User: The target is a TetR family transcriptional regulator from Cyanophyceae.

Target sequence: MARHKEFDRKEALEKAMETFWCYGYEGTSIQVLVKNMGINRGSLYDTFGDKRALFQAAIAHYDQTVVKDAIARLEAPNASKSAIIDHFYTLIDRAVTDVQRRGCLITNTAVELCPHDPDTATRIATNLKRIERAFYQALVRAKEKGELSDKHDLNALANFLTCTLQGLRVTSKVNPDREVLRSIAQVALSVLD

Starting minibinder sequence: VEEYISERDRENLRRFQRNRERYANGLYSDEEAIDDVIMEIYVLAKAILRREGLPLSLLDPFF

The two are predicted to dock like this:
Amino acid sequence: MARHKEFDRKEALEKAMETFWCYGYEGTSIQVLVKNMGINRGSLYDTFGDKRALFQAAIAHYDQTVVKDAIARLEAPNASKSAIIDHFYTLIDRAVTDVQRRGCLITNTAVELCPHDPDTATRIATNLKRIERAFYQALVRAKEKGELSDKHDLNALANFLTCTLQGLRVTSKVNPDREVLRSIAQVALSVLD
Amino acid sequence: VEEYISERDRENLRRFQRNRERYANGLYSDEEAIDDVIMEIYVLAKAILRREGLPLSLLDPFF
Repeated sequence: MARHKEFDRKEALEKAMETFWCYGYEGTSIQVLVKNMGINRGSLYDTFGDKRALFQAAIAHYDQTVVKDAIARLEAPNASKSAIIDHFYTLIDRAVTDVQRRGCLITNTAVELCPHDPDTATRIATNLKRIERAFYQALVRAKEKGELSDKHDLNALANFLTCTLQGLRVTSKVNPDREVLRSIAQVALSVLD
Repeated sequence: VEEYISERDRENLRRFQRNRERYANGLYSDEEAIDDVIMEIYVLAKAILRREGLPLSLLDPFF
């Protein structure tokens, strides 16, 4: 006879993702996960496996929801220079209003675990590549529309924008000052001139 | 008792065994290792309840 309590697997996974987003992998205990997810330890084990397996599922969920939503306009078929600019300022607005100063789960995980965990490093690299590709495709469209000169190395620009965006996310965790973050973005985005 | 362990639980037990190597290499924390021990106990408890024809929900307050 199954002991499984009825629960919404997707909702439980979302709660786990939010918990890891706030506290990181090492900062999150099984006890905190059980409490926040609203399930018991047995159900967590039976459904997701262990803490590590749950964390991998949470990263995948973050990519398929939070990241997907955040870059949707950047990935749009007509997105070009203004979409890149708007993406940066939208990120800043969200970061300033985030009372938990969560930053980016992908960036947080890169700093916390990637030097020590090859499987996590591979997943994080894949996630960062998706973001870089979204910038790259928007830059290609911007060039096709005449919004960029021919002098730019589009791969280098995409890498630069991705790097700077992660730096802004980290900076916002330390100092969520709108004017400071916008001034950094303005300097960074001037490379598109 | 072993004949009452589900195949999924047998697979999880094998994973816990592999995690001992990760622990030795510093890729698995003390807290994670303790959690694995707790889950091994949970697997055994489920198997015993199945053998006795008792409901698994008896474990809810403990796990």

All structures and binding changes here are computed predictions, not experimental observations.

What does Arg8Gln + Gln17Glu + Tyr28Ile + Asp36Ser do to the binder?

Model: Predicted binding is much stronger, and this variant becomes the running best. Binder Asp36, in helix 2, sits near target Asp50, so a neutral serine plausibly relieves repulsion. In helix 1, Gln8 gives up the arginine's hydrogen bonds to the backbone of target Asp46 and Thr47 and only grazes the surface. Binder Glu17 and Ile28 make no lasting contact.

Elsewhere, binder Asp35 gains a hydrogen bond to target Tyr45, and binder Asn12 shifts its bond to that tyrosine's backbone. Binder Arg15 loses its salt bridge to target Asp50 and meets Ala53. No single mutation can take the credit.

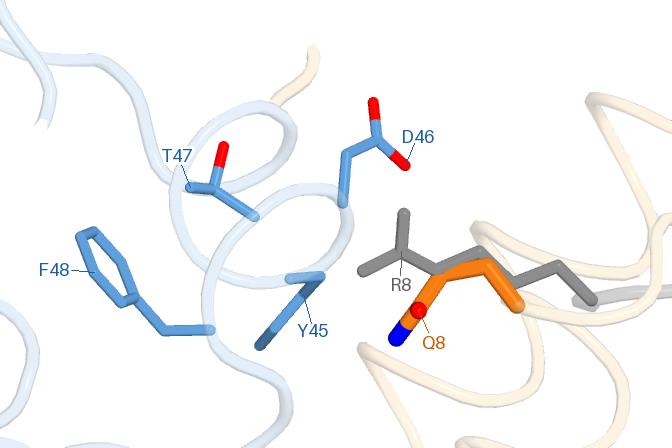
Arg8Gln is shown near target Tyr45, Asp46, Thr47 and Phe48, with the old side chain gray, the new one orange and target residues blue. Here and below, any dashes link polar atoms that lie close in one sampled model; the discussion ignores those that don't recur across predictions.

User: What about Val37Glu?

Model: It is predicted to diminish binding. Neither side chain at this helix 2 position holds onto the target, but neighbouring binder Ile38 loses its packing against target Arg41 and Tyr45. The new charge may unsettle the helix's fit, even though binder Arg15 regains its salt bridge.

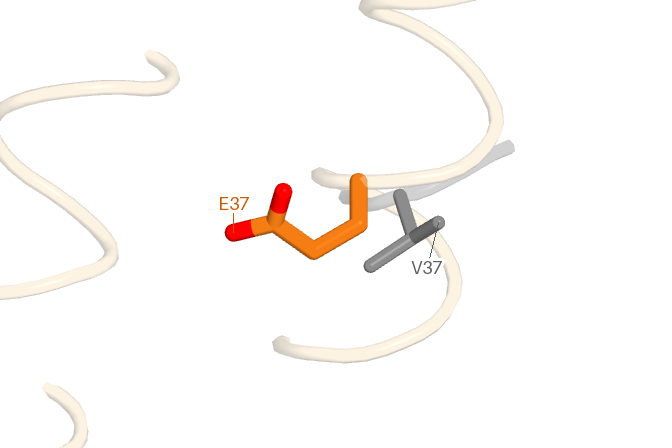
Val37Glu is shown with no target residue close enough to draw.

User: How does Glu32Ile fare?

Model: Predicted binding is much weaker. Binder Glu32, in helix 2, lies against target Tyr25 and hydrogen-bonds to it. Isoleucine cannot make that bond and rests on target Lys51 instead, while binder Asn12 and Asn19 lose their hydrogen bonds to target Tyr45 and Asp50. The glutamate's polar contact appears to be worth its closeness to the like-charged target Glu26.

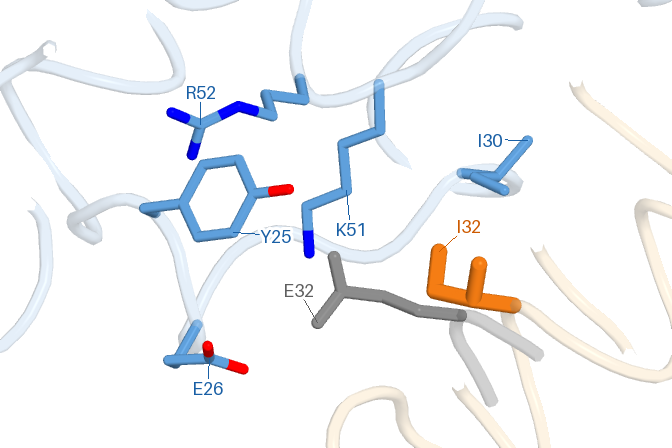
Glu32Ile is shown with target Tyr25, Glu26, Ile30, Lys51 and Arg52.

User: And Arg15Leu + Glu32Asp + Lys46Asn + Phe63Gln?

Model: This combination is predicted to diminish binding greatly. The variant cannot be placed reliably on the target, so only the old contacts are known. Binder Arg15 lies over target Gly49, Asp50 and Ala53, and binder Glu32 bonds to target Tyr25. Binder Lys46 forms a salt bridge with target Asp46, and binder Phe63 bonds backbone to backbone with target Arg41. Disturbing any of these could contribute.

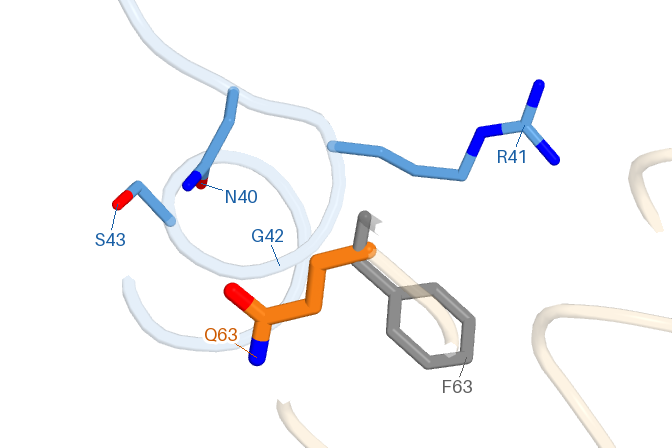
Phe63Gln is shown with target Asn40, Arg41, Gly42 and Ser43.

User: What happens with Phe63Leu?

Model: Predicted binding is weaker. Leucine at the binder's C-terminus touches target Gly42, but the backbone hydrogen bond to target Arg41 disappears. Leucine has the same backbone atoms, so the phenylalanine side chain probably helps position the chain end for that bond.

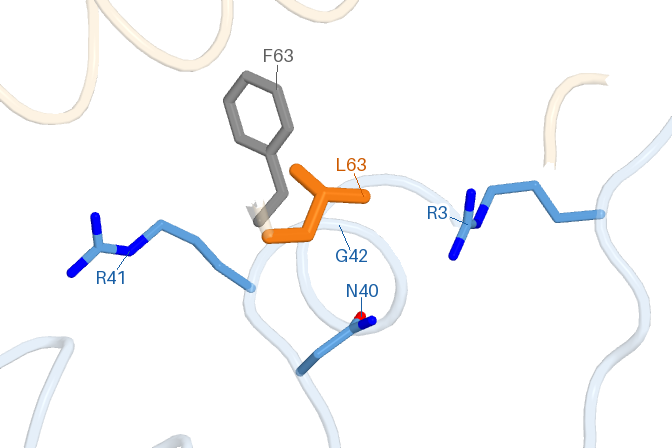
Phe63Leu appears beside target Arg3, Asn40, Arg41 and Gly42.

User: What does Met39Phe do?

Model: It makes predicted binding much weaker. Binder Met39, in helix 2, fits against target Tyr45 and Asp50. The ring keeps Tyr45 but meets Gly49 in place of Asp50. Meanwhile, binder Arg15 loses its own contact with that glycine, and binder Asn12 loses its bond to the target backbone. A rigid ring may crowd helix 1 where flexible methionine does not.

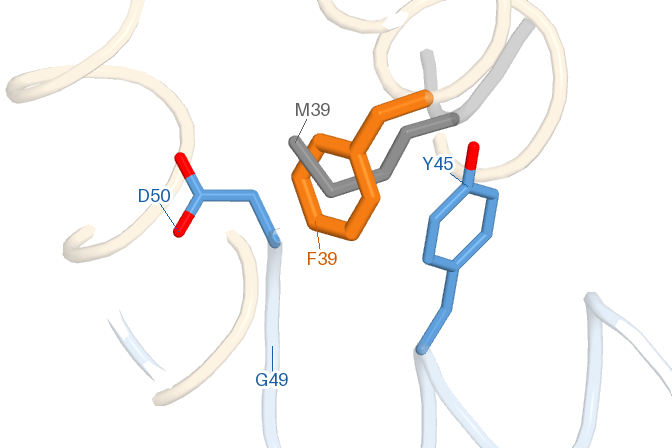
Met39Phe is shown with target Tyr45, Gly49 and Asp50.

User: How about Leu56Phe?

Model: Binding is predicted to be weaker. Binder Leu56, in helix 3, nestles against target Met1, Ala2 and Arg3, whereas phenylalanine only brushes Arg3. The flat ring seems to fit the target's N-terminus less well than the branched leucine.

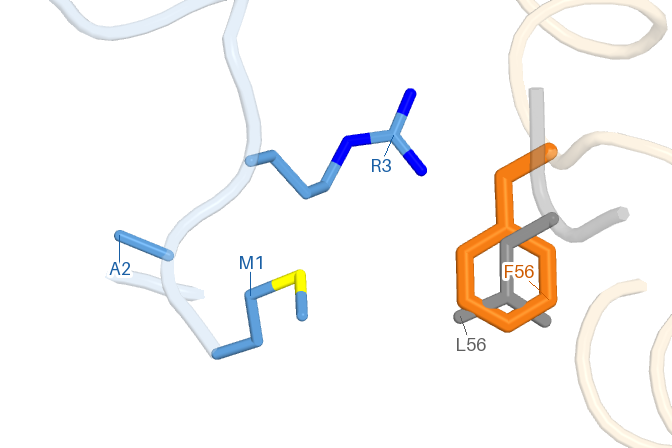
Leu56Phe appears with target Met1, Ala2 and Arg3.

User: And Asp9Leu?

Model: This mutation is predicted to diminish binding. It removes a negative charge in helix 1 close to target Asp46, but leucine finds no stable partner. Binder Asn12 also loses its bond to the target backbone, and binder Arg15 comes off target Gly49 and Ala53. Those losses may outweigh any relief from repulsion.

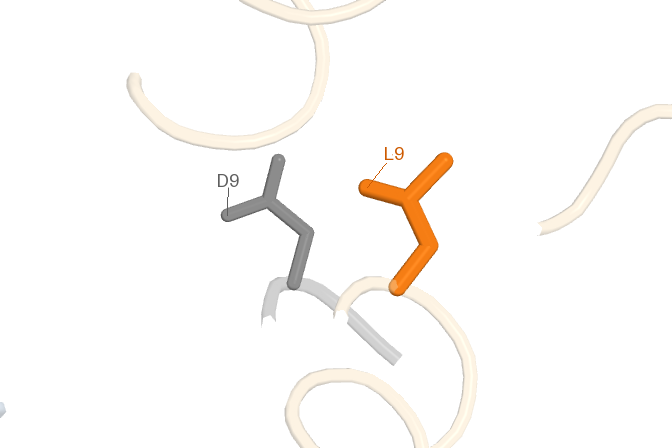
Asp9Leu is shown with the old binder laid onto the new pose and no target residue near enough to draw.

User: What comes of Gln8His + Ile38Val + Leu56Val + Ser57Gln?

Model: Predicted binding is weaker. Binder His8 gains a hydrogen bond to the backbone of target Asp46, binder Gln57 reaches target Arg3, and binder Arg22 pairs with target Asp119. However, the shorter Val38 loses target Arg41, and Val56 lets go of the target's N-terminus. The lost packing may matter more than the gains, though the mutations cannot be separated.

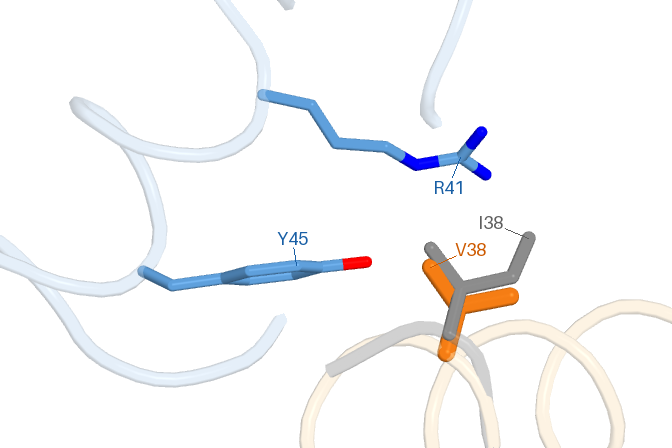
Ile38Val is shown with target Arg41 and Tyr45.

User: What about Phe63Pro?

Model: Predicted binding is far weaker, and the bound arrangement is uncertain. Proline restricts the backbone and lacks an amide hydrogen, which could be incompatible with the backbone bond between binder Phe63 and target Arg41.

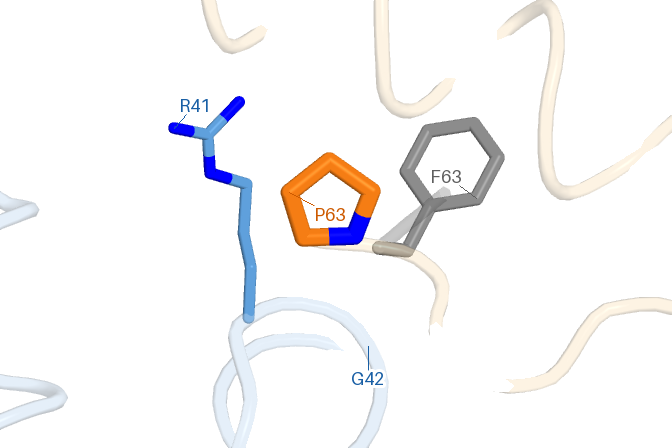
Phe63Pro appears beside target Arg41 and Gly42.

User: And Phe63Trp?

Model: Tryptophan is predicted to diminish binding sharply, with no dependable model of the complex. Being aromatic is evidently not enough here, and the larger ring may keep the binder's end from settling beside target Arg41.

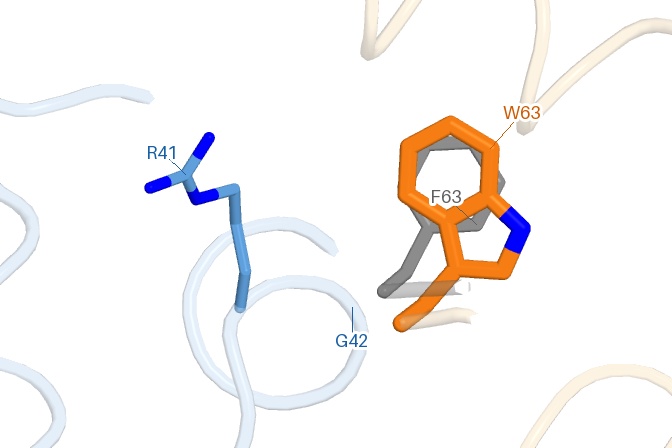
Phe63Trp is shown with target Arg41 and Gly42.

User: How does Arg22Phe + Asp35Gly + Ile38Val + Tyr42Phe fare?

Model: Predicted binding is much weaker, and the new contacts cannot be assigned. In the running best, binder Arg22 touches target Arg52, binder Asp35 forms a salt bridge with target Arg41, and binder Ile38 lies against target Arg41 and Tyr45. Binder Tyr42 hydrogen-bonds to target Arg3 and Asp46. Glycine removes a charge and can loosen a helix, while phenylalanine lacks tyrosine's hydroxyl, so several causes are plausible.

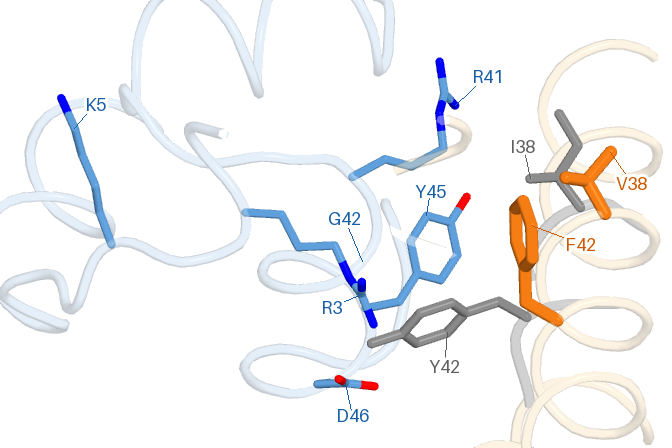
Tyr42Phe and Ile38Val are shown with target residues including Arg3, Arg41, Tyr45 and Asp46.

User: What does Glu32Trp + Asp35Trp + Tyr42Arg + Asp60Phe do?

Model: It is predicted to diminish binding greatly, leaving the binder's placement unresolved. Bulky rings replace the binder acids that engage target Tyr25, Arg41 and, in Asp60's case, Arg3. Binder Arg42 also puts a positive charge where tyrosine meets target Arg3. Poorer charge matching and crowding are both possible explanations.

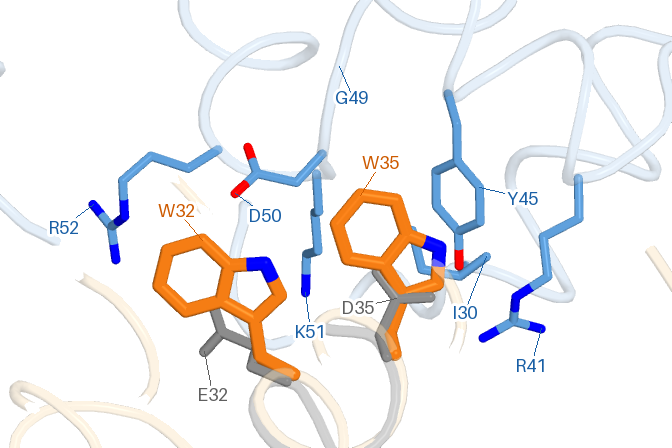
Asp35Trp and Glu32Trp are shown near target Ile30, Arg41, Tyr45 and Arg52, with the variant laid onto the earlier design's pose.

User: What about Val1Met?

Model: It is predicted to boost binding and is carried into the running best. Neither residue at the binder's N-terminus makes a lasting target contact. Elsewhere, binder Glu32 gains a salt bridge to target Arg52, and binder Asp35 loses packing against target Tyr45. The contacts do not explain how this mutation produces those shifts.

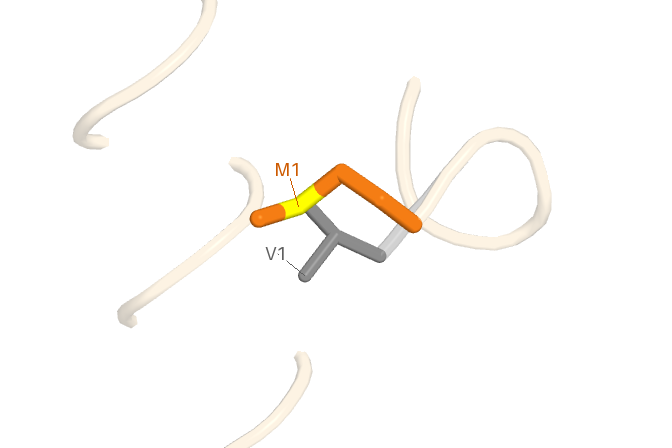
Val1Met is shown with no target residue near enough to draw.

User: What does Met39Phe do on this background?

Model: Predicted binding is weaker, though the penalty is smaller than before. The ring now keeps both target Tyr45 and Asp50 and adds Gly49. Yet binder Asn12 again loses its hydrogen bond, and binder Arg15 again leaves target Gly49, supporting the idea that the ring disturbs helix 1.

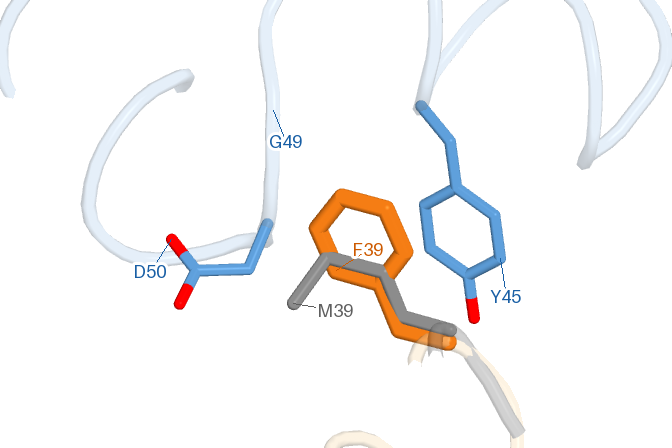
Met39Phe appears with target Tyr45, Gly49 and Asp50.

User: And Leu54Arg?

Model: This variant has weaker predicted binding. The binder loop position has no persistent target contact with either side chain, and binder Asp35 even regains its packing against target Tyr45. The contacts leave this result unexplained.

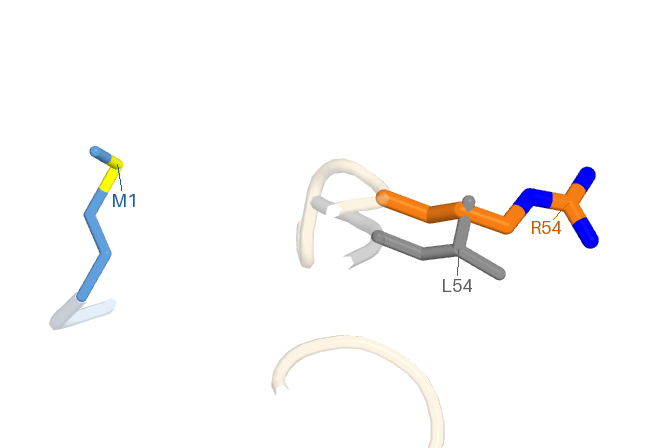
Leu54Arg is shown with target Met1.

User: How about Phe16Val?

Model: Predicted binding is stronger, making this the running best. Binder Phe16, in helix 1, touches target Tyr45 in the starting design but has no regular contact by this stage, and valine has none either. The contacts offer no reason for the gain.

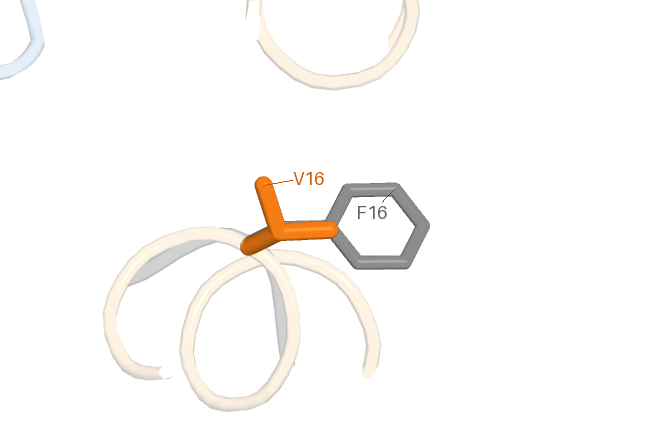
Phe16Val is shown with no target residue within drawing range.

User: What happens with Gln8Asp + Asn12Gln + Met39Phe + Leu54Ile?

Model: Together they are predicted to diminish binding greatly. Binder Gln12 touches target Gly49 but lacks asparagine's bond to the backbone of target Tyr45. Binder Phe39 covers target Tyr45, Gly49 and Asp50, while binder Arg15 loses its packing on the latter two. Binder Asp8 and Ile54 have no stable partners on the target. The pattern resembles Met39Phe alone, although the other mutations may contribute.

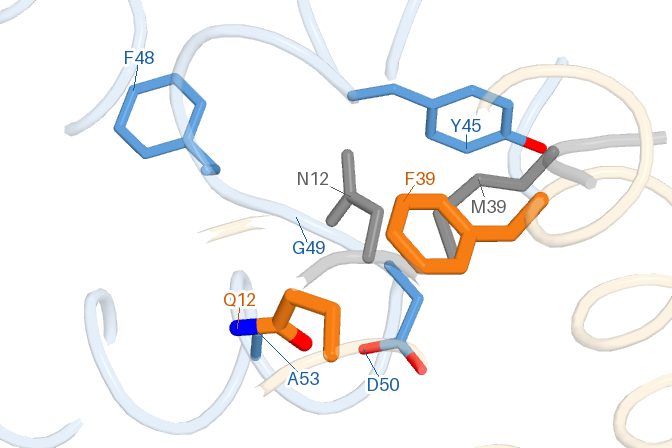
Met39Phe and Asn12Gln are shown with target Tyr45, Phe48, Gly49, Asp50 and Ala53.

User: Which design is best overall, and what does this target want from a binder?

Model: The best carries Val1Met + Arg8Gln + Phe16Val + Gln17Glu + Tyr28Ile + Asp36Ser. Its predicted binding is much stronger than the starting design's, and its interface is modelled with confidence.

Final sequence: MEEYISEQDRENLRRVERNRERYANGLISDEEAIDSVIMEIYVLAKAILRREGLPLSLLDPFF

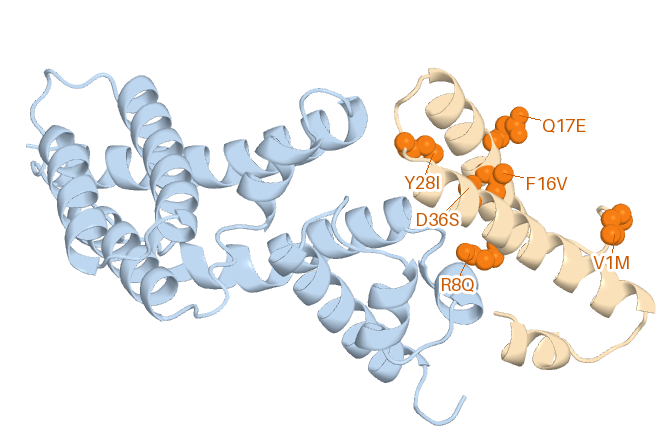
The whole final complex is shown with the target pale blue, the binder pale orange and side chains that differ from the start as orange spheres.

The predictions favor a binder whose helix 2 surrounds target Tyr45 with Ile38, a flexible Met39 and Tyr42, flanked by matching charges. Binder Glu32 engages target Tyr25 and Arg52, binder Asp35 pairs with target Arg41, and binder Lys46 joins Tyr42 in holding target Asp46. From helix 1, the small amides Asn12 and Asn19 bond to the target's Tyr45 backbone and to Asp50, while the long Arg15 lies across target Gly49, Asp50 and Ala53. At binder position 63, phenylalanine is favored over leucine, proline or tryptophan, apparently because it supports backbone bonding to target Arg41.

The predictions disfavor isoleucine at binder position 32, glutamate at 37, leucine at 9, arginine at 54, and phenylalanine at 39 or 56, although Leu56 is not among the final design's main contacts. A neutral binder residue at 36, near target Asp50, may help, but its effect is never isolated. Overall, the favored mutations leave the main contact residues in place and alter positions around or away from them.